Scientist: The target is thioredoxin from Bacilli: MVKEITDATFEQETSEGLVLTDFWATWCGPCRMVAPVLEEIQEERGEALKIVKMDVDENPETPGSFGVMSIPTLLIKKDGEVVETIIGYRPKEELDEVINKYV

The starting binder is a nanobody, numbered sequentially along its chain: EVQLVESGGGLVQPGGSLTLSCAASGSISGIKAMAWYRQAPGKKRELVAEISIRGWIVYMDSVKGRFTISRDNAKNSVYLQMNSLRAEDTAVYYCAAIEPLSPEENLKHWGQGTLVTVSS

Folding the sequences together gives this model.
Amino acid sequence: MVKEITDATFEQETSEGLVLTDFWATWCGPCRMVAPVLEEIQEERGEALKIVKMDVDENPETPGSFGVMSIPTLLIKKDGEVVETIIGYRPKEELDEVINKYV
Amino acid sequence: EVQLVESGGGLVQPGGSLTLSCAASGSISGIKAMAWYRQAPGKKRELVAEISIRGWIVYMDSVKGRFTISRDNAKNSVYLQMNSLRAEDTAVYYCAAIEPLSPEENLKHWGQGTLVTVSS
């Protein structure tokens, strides 16, 4: 289950391991399309990948600090370092290919 | 009640440009984003672009780099600048206002639409 995080908790939630952050908003149609794909991936990957999500309307500081200007955007960090930034909706197969680079 | 009035449609040659406008009025306090959709003959209505009141933007791949969505918060208006128009862009363009009802459900308010025809 994808955990919702905030500007205040982002660093502690994403500093270790392989973490994918979903920047989203409630009004965003493509964001709603990617959400079930991420739930499926989280279930399949278990502890090898931690998926978290952040509402950009309520938490504007973190996406701003990474230069995010459009959503959905998926930010992948490995041990605290950004390794991928995926902009826009992508099907599960494409996301799996990107994730497999770092597992 | 939310009212949306589109304008700016018309006939344009391939490679040309148009600017669409949409003004929102009425009970707009719950609106978090405005969007442009389009519907070509015989096809389903599809999202073109969205912009939130805070300026977060969504573009669909088919228009990325050619279309620009913007808003004027003082006028409660959203604009779609369409450049490098192609025949495939021919459609009725609809303004939508998006009101989140729950984490899982949005209410969309629709305008009447404005026709864009790209033809030589």

Colleague: None of these binders has been made or tested, so every structure and binding effect here is a prediction.

Scientist: How would you tag the binder's V58W variant: better, worse or a tie?

Colleague: Worse, by prediction. In CDR2, binder Val58 rests against the target's Trp27, Pro30 and Ile71. With tryptophan there, the binder has no reliable placement, so I can't describe new contacts. The double ring is probably too large for that space. The starting design stays.

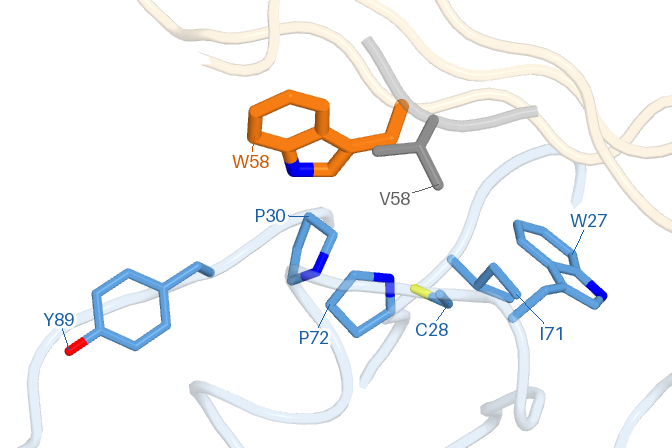
V58W beside target Trp27, Pro30 and Ile71, with the old side chain gray, the new one orange and target residues blue. Here and below, any dashes link polar atoms that lie close in one sampled model; the description keeps to bonds found in a majority of the models.

Scientist: Which direction does binding move with P100V?

Colleague: Upward, in the predictions. Pro100 in CDR3 contacts target Thr26, while valine touches both Thr26 and Trp27. A small branched side chain may suit this spot better than proline, whose ring constrains the backbone. This becomes the best design so far.

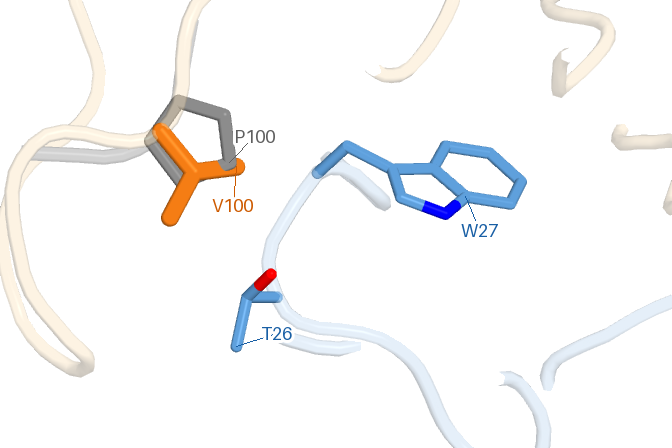
P100V with target Thr26 and Trp27.

Scientist: Should I expect V58M to boost binding?

Colleague: No, expect a decline. Binder Val58 now nestles among target Trp27, Cys28, Pro30 and Ile71, and methionine leaves the binding arrangement uncertain. Both side chains are hydrophobic, but methionine is longer and more flexible, which suggests that shape matters here. Valine stays.

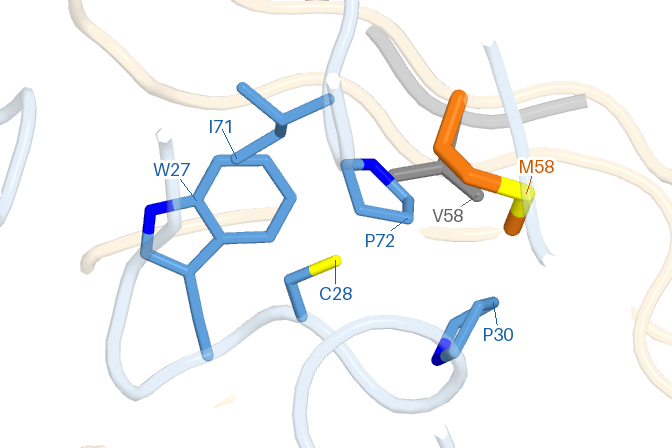
V58M with target Trp27, Cys28, Pro30 and Ile71.

Scientist: Is E50L together with V58I better, worse or a tie?

Colleague: It's predicted to be worse. In CDR2, Glu50 lies against target Trp27 and hydrogen-bonds to the Gly29 backbone. Leucine keeps the packing but cannot make that bond. Ile58 retains only Ile71 of valine's four target partners. Binder Ile57 also trades its backbone bond with target Ile71 for one to Ser70. Either mutation could be responsible, and neither is kept.

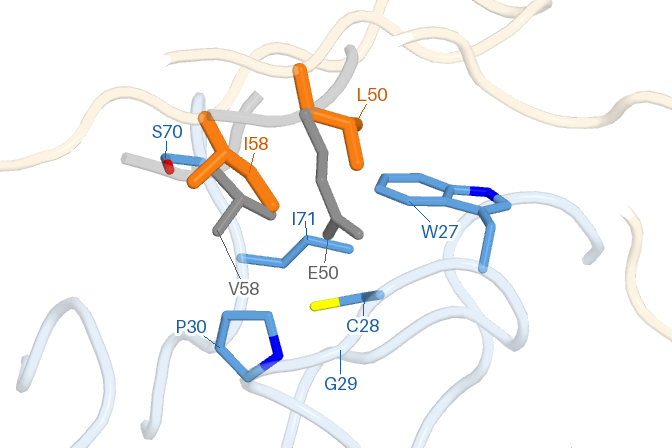
E50L and V58I with target Trp27, Gly29, Pro30, Ser70 and Ile71.

Scientist: Which way does binding go with W56D and N106F?

Colleague: Steeply downward, as modelled. Binder Trp56 in CDR2 covers a hydrophobic patch of target Trp27, Val56, Pro63, Val68 and Met69. Asn106 in CDR3 hydrogen-bonds to target Arg32 and the Thr26 backbone. The variant can't be placed with confidence. Aspartate would put a charge on a greasy surface, and phenylalanine's side chain can't make asparagine's bonds, so both are plausible causes. Both are dropped.

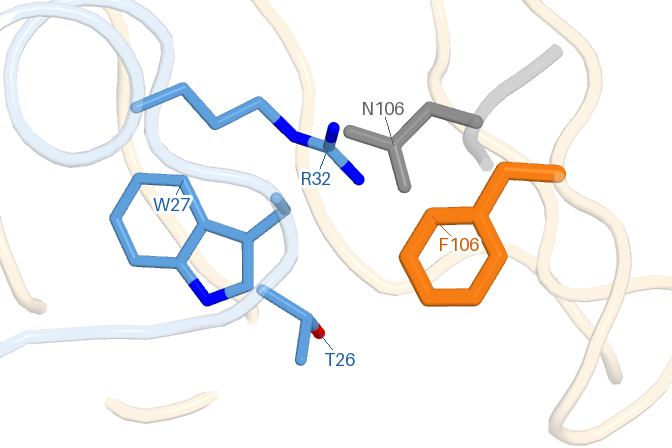
N106F, laid onto the earlier design's pose, with target Thr26, Trp27 and Arg32.

Scientist: Should I expect a boost from S52V with I57S?

Colleague: No, expect a large decline. Both sit in CDR2, where Ser52 touches target Trp27 and Ile57 pairs its backbone with that of target Ile71. No dependable complex emerges for the variant. Valine might crowd Trp27, or serine might loosen the paired strand, but their effects can't be separated. Neither carries forward.

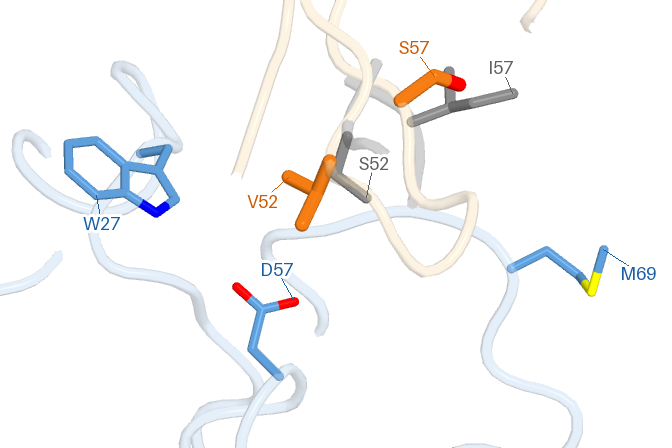
S52V and I57S with target Trp27, Asp57 and Met69.

Scientist: What tag does R54K plus K108L get?

Colleague: Better, according to the predictions. Arg54 in CDR2 only grazes target Asp57 and Pro60, whereas lysine lies against Asp57 and hydrogen-bonds to its backbone. Position 108 in CDR3 has no lasting target contact as either lysine or leucine. The new bond is a tempting explanation, but an indirect effect of Leu108 is also possible. Both join the best design so far.

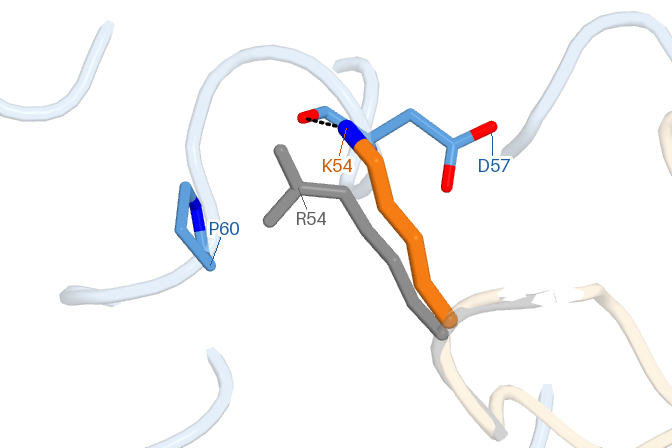
R54K with target Asp57 and Pro60.

Scientist: Where does binding move with W56F?

Colleague: Nowhere much; the prediction stays about flat. Binder Trp56 by now reaches target Ile71 too. Phenylalanine keeps target Trp27, Val56, Met69 and Ile71 but gives up Pro63 and Val68. A close approach of two positive charges, binder Lys64 and target Arg90, also disappears. A smaller aromatic ring seems to cover enough of the patch, but without a gain, tryptophan stays.

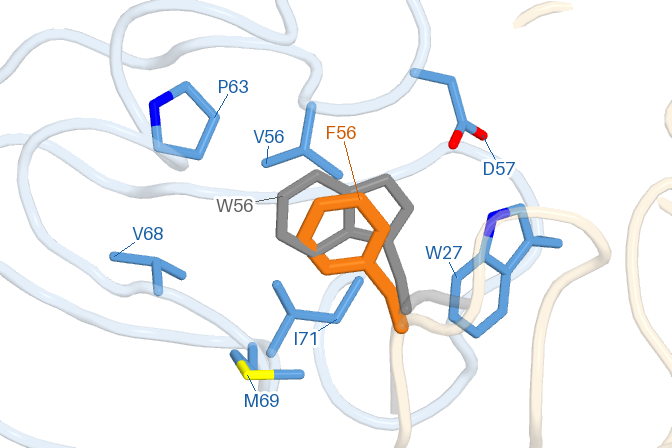
W56F with target Trp27, Val56, Pro63, Val68, Met69 and Ile71.

Scientist: Are E50Y, S52D and I57L together likely to boost binding?

Colleague: No, a large decline is likely. Binder Glu50 and Ser52 both touch target Trp27, Glu50 bonds to Gly29, and the binder's Ile57 backbone now pairs with target Met69 and Ile71. The variant's position on the target is unresolved. A bulky ring and a relocated charge beside Trp27 could disturb the fit, though no single mutation can be blamed. All are discarded.

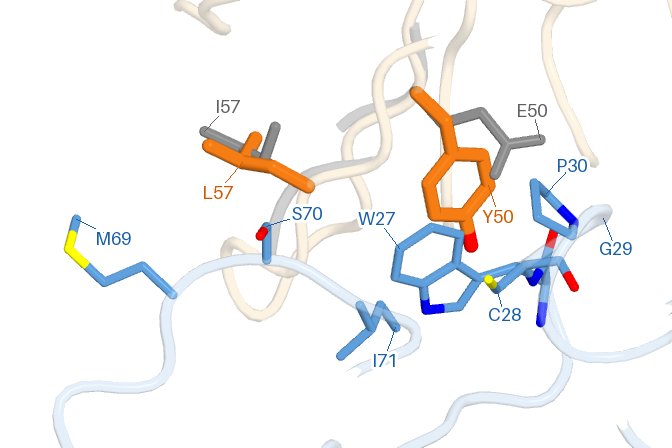
E50Y and I57L, laid onto the earlier design's pose, with target Trp27, Gly29, Met69 and Ile71.

Scientist: Better, worse or a tie for I98M?

Colleague: Far worse, as computed. Ile98 in CDR3 presses against target Trp27, while methionine only brushes it. Binder Glu50 also loses its bond to the target's Gly29 backbone. I infer that isoleucine's branched shape supports the fit around Trp27 in a way a flexible chain doesn't. Ile98 remains.

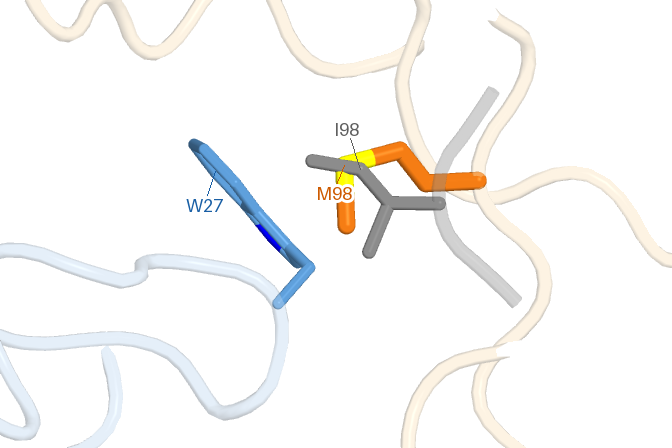
I98M with target Trp27.

Scientist: In which direction does V100T take binding?

Colleague: Neither; predicted binding is about level. Binder Val100 contacts target Thr26 and Trp27, and threonine replaces that packing with a hydrogen bond to Thr26. It has nearly valine's shape, with a hydroxyl in place of one methyl, so the bond may offset the lost packing. Valine is retained.

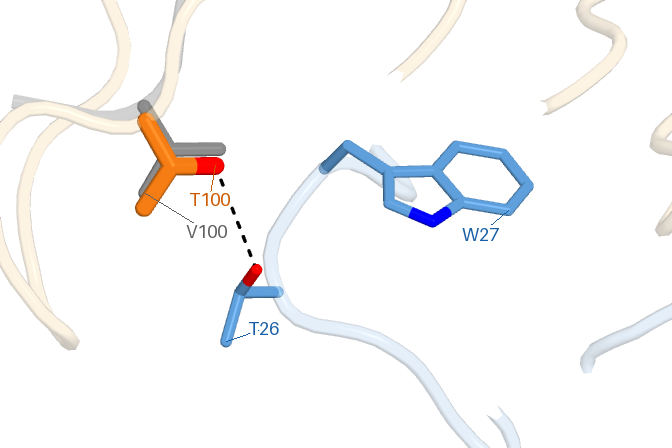
V100T with target Thr26 and Trp27.

Scientist: Should I expect E50D, S52K and G55Y to strengthen binding?

Colleague: No, expect a steep drop. Beforehand, binder Glu50 and Ser52 contact target Trp27, and Gly55, also in CDR2, skims target Met69. Afterward there is no trustworthy pose. Aspartate may be too short to reach target Gly29, while lysine and tyrosine add bulk where small residues sit. Any of these could matter, and none is kept.

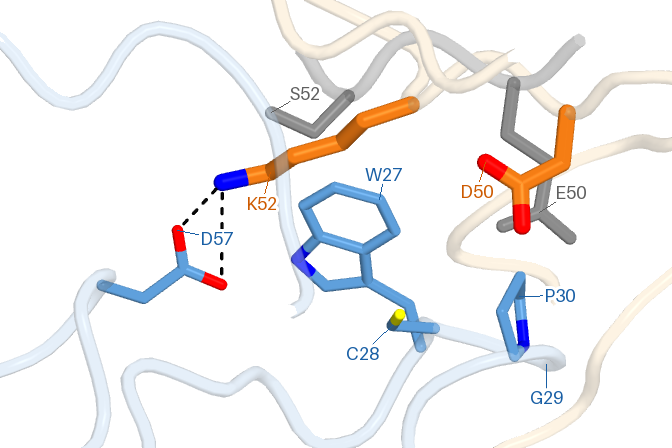
E50D and S52K with target Trp27, Gly29 and Asp57.

Scientist: How would you tag W56Y?

Colleague: A predicted tie. Tyrosine holds on to target Trp27, Val56 and Met69, losing tryptophan's contacts with Pro63, Val68 and Ile71. Together with phenylalanine, this suggests that an aromatic ring on the shared part of the patch matters more than full coverage. The binder keeps Trp56.

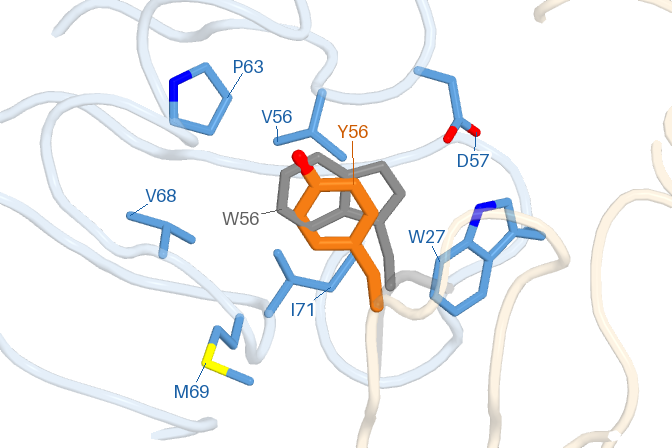
W56Y with target Trp27, Val56, Pro63, Val68, Met69 and Ile71.

Scientist: Which way does binding move with K54S, I57T and V100P?

Colleague: Upward, as modelled. Binder Thr57 keeps the backbone pairing with target Met69 and Ile71, and adds hydrogen bonds to Ser70 and the Met69 backbone. Ser54 gives up lysine's hold on target Asp57, so that contact looks dispensable. The restored Pro100 touches target Thr26 and Trp27 as valine does, and binder Trp56 loses target Ile71. Threonine's bonds may help, but the gain belongs to the whole set, which gives the new best design so far.

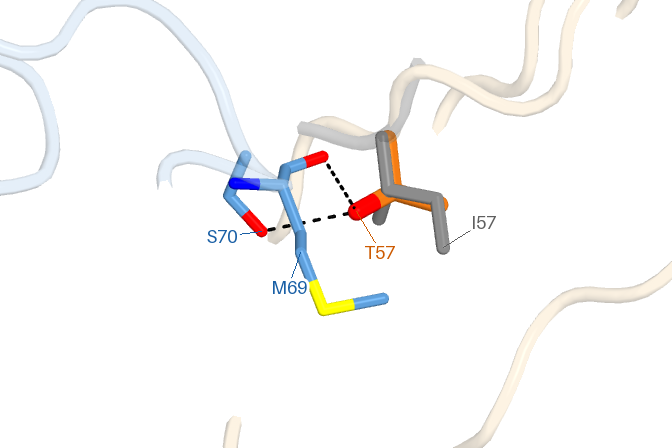
I57T with target Met69 and Ser70.

Scientist: Would you expect a boost from E104D with E105S?

Colleague: No, expect essentially no change. In CDR3, residue 104 bonds to target Arg32 through its backbone, whether it is glutamate or aspartate. Residue 105 makes only glancing contact with Arg32 before and after. These side chains probably contribute little, despite the positive charge nearby. Both glutamates stay.

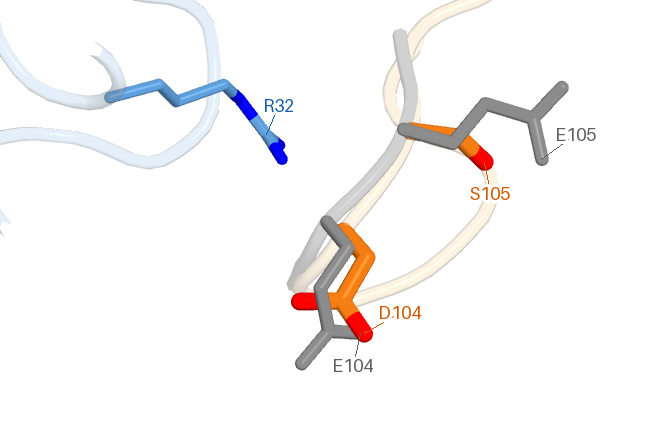
E104D and E105S with target Arg32.

Scientist: Is T57L with P100V better, worse or a tie?

Colleague: Better, by prediction, and both are kept. Binder Leu57 loses threonine's extra hydrogen bonds but preserves the backbone pairing with target Met69 and Ile71. Val100 touches target Thr26 and Trp27 just as proline does, and binder Glu104 loses its backbone bond to target Arg32. The contacts don't explain this gain. P100V alone is favorable in the starting design, so it may contribute, but it isn't isolated here.

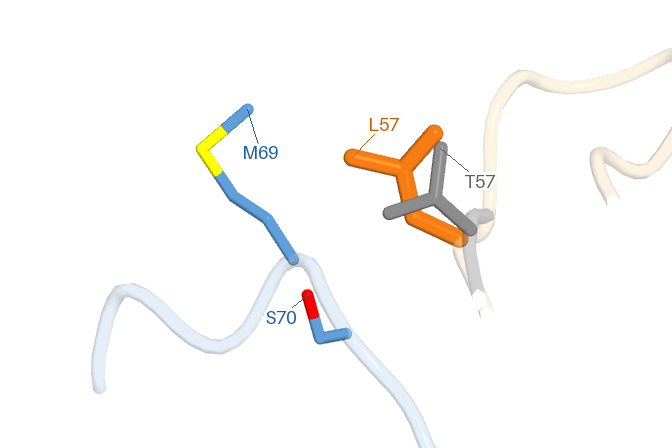
T57L with target Met69 and Ser70.

Scientist: Which design is best overall?

Colleague: That variant, which is predicted to bind far better than the start. It carries R54S, I57L, P100V and K108L, and its modelled interface is confident. Its sequence is: EVQLVESGGGLVQPGGSLTLSCAASGSISGIKAMAWYRQAPGKKRELVAEISISGWLVYMDSVKGRFTISRDNAKNSVYLQMNSLRAEDTAVYYCAAIEVLSPEENLLHWGQGTLVTVSS

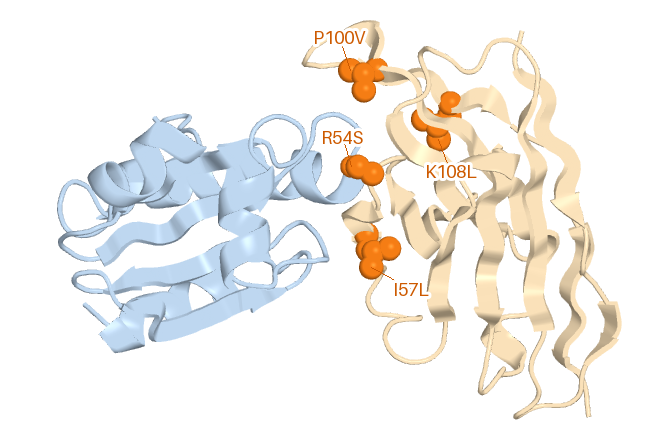
The whole final complex, with the target pale blue, the binder pale orange and side chains that differ from the start as orange spheres.

Scientist: So what does this target want from a binder?

Colleague: The predictions favor a close fit around target Trp27, supplied by binder Lys32, Ala33, Glu50, Ser52, Trp56, Val58, Ile98 and Val100. The clearest preferences are for branched hydrophobic side chains, valine at 58 and isoleucine at 98. Position 56 accepts tryptophan, phenylalanine or tyrosine, and 100 favors valine, with threonine about equal. Glutamate at 50, bonding to target Gly29, and a small serine at 52 look worth keeping, though they only change alongside other mutations.

Around that core, binder residue 57 pairs its backbone with target Met69 and Ile71, which isoleucine, threonine and leucine all allow. Binder Pro103 and Asn106 hydrogen-bond to target Arg32, and Asn106 also to Thr26. From the framework, Leu47 rests on target Pro30 and Asp61 forms a salt bridge with target Arg90, although binder Lys64 puts a like charge nearby. Position 54 needs no steady contact.

The predictions disfavor longer or bulkier side chains at 58, methionine at 98, and combinations that replace Glu50 or Ser52, or that remove both the aromatic ring at 56 and the polar side chain at 106.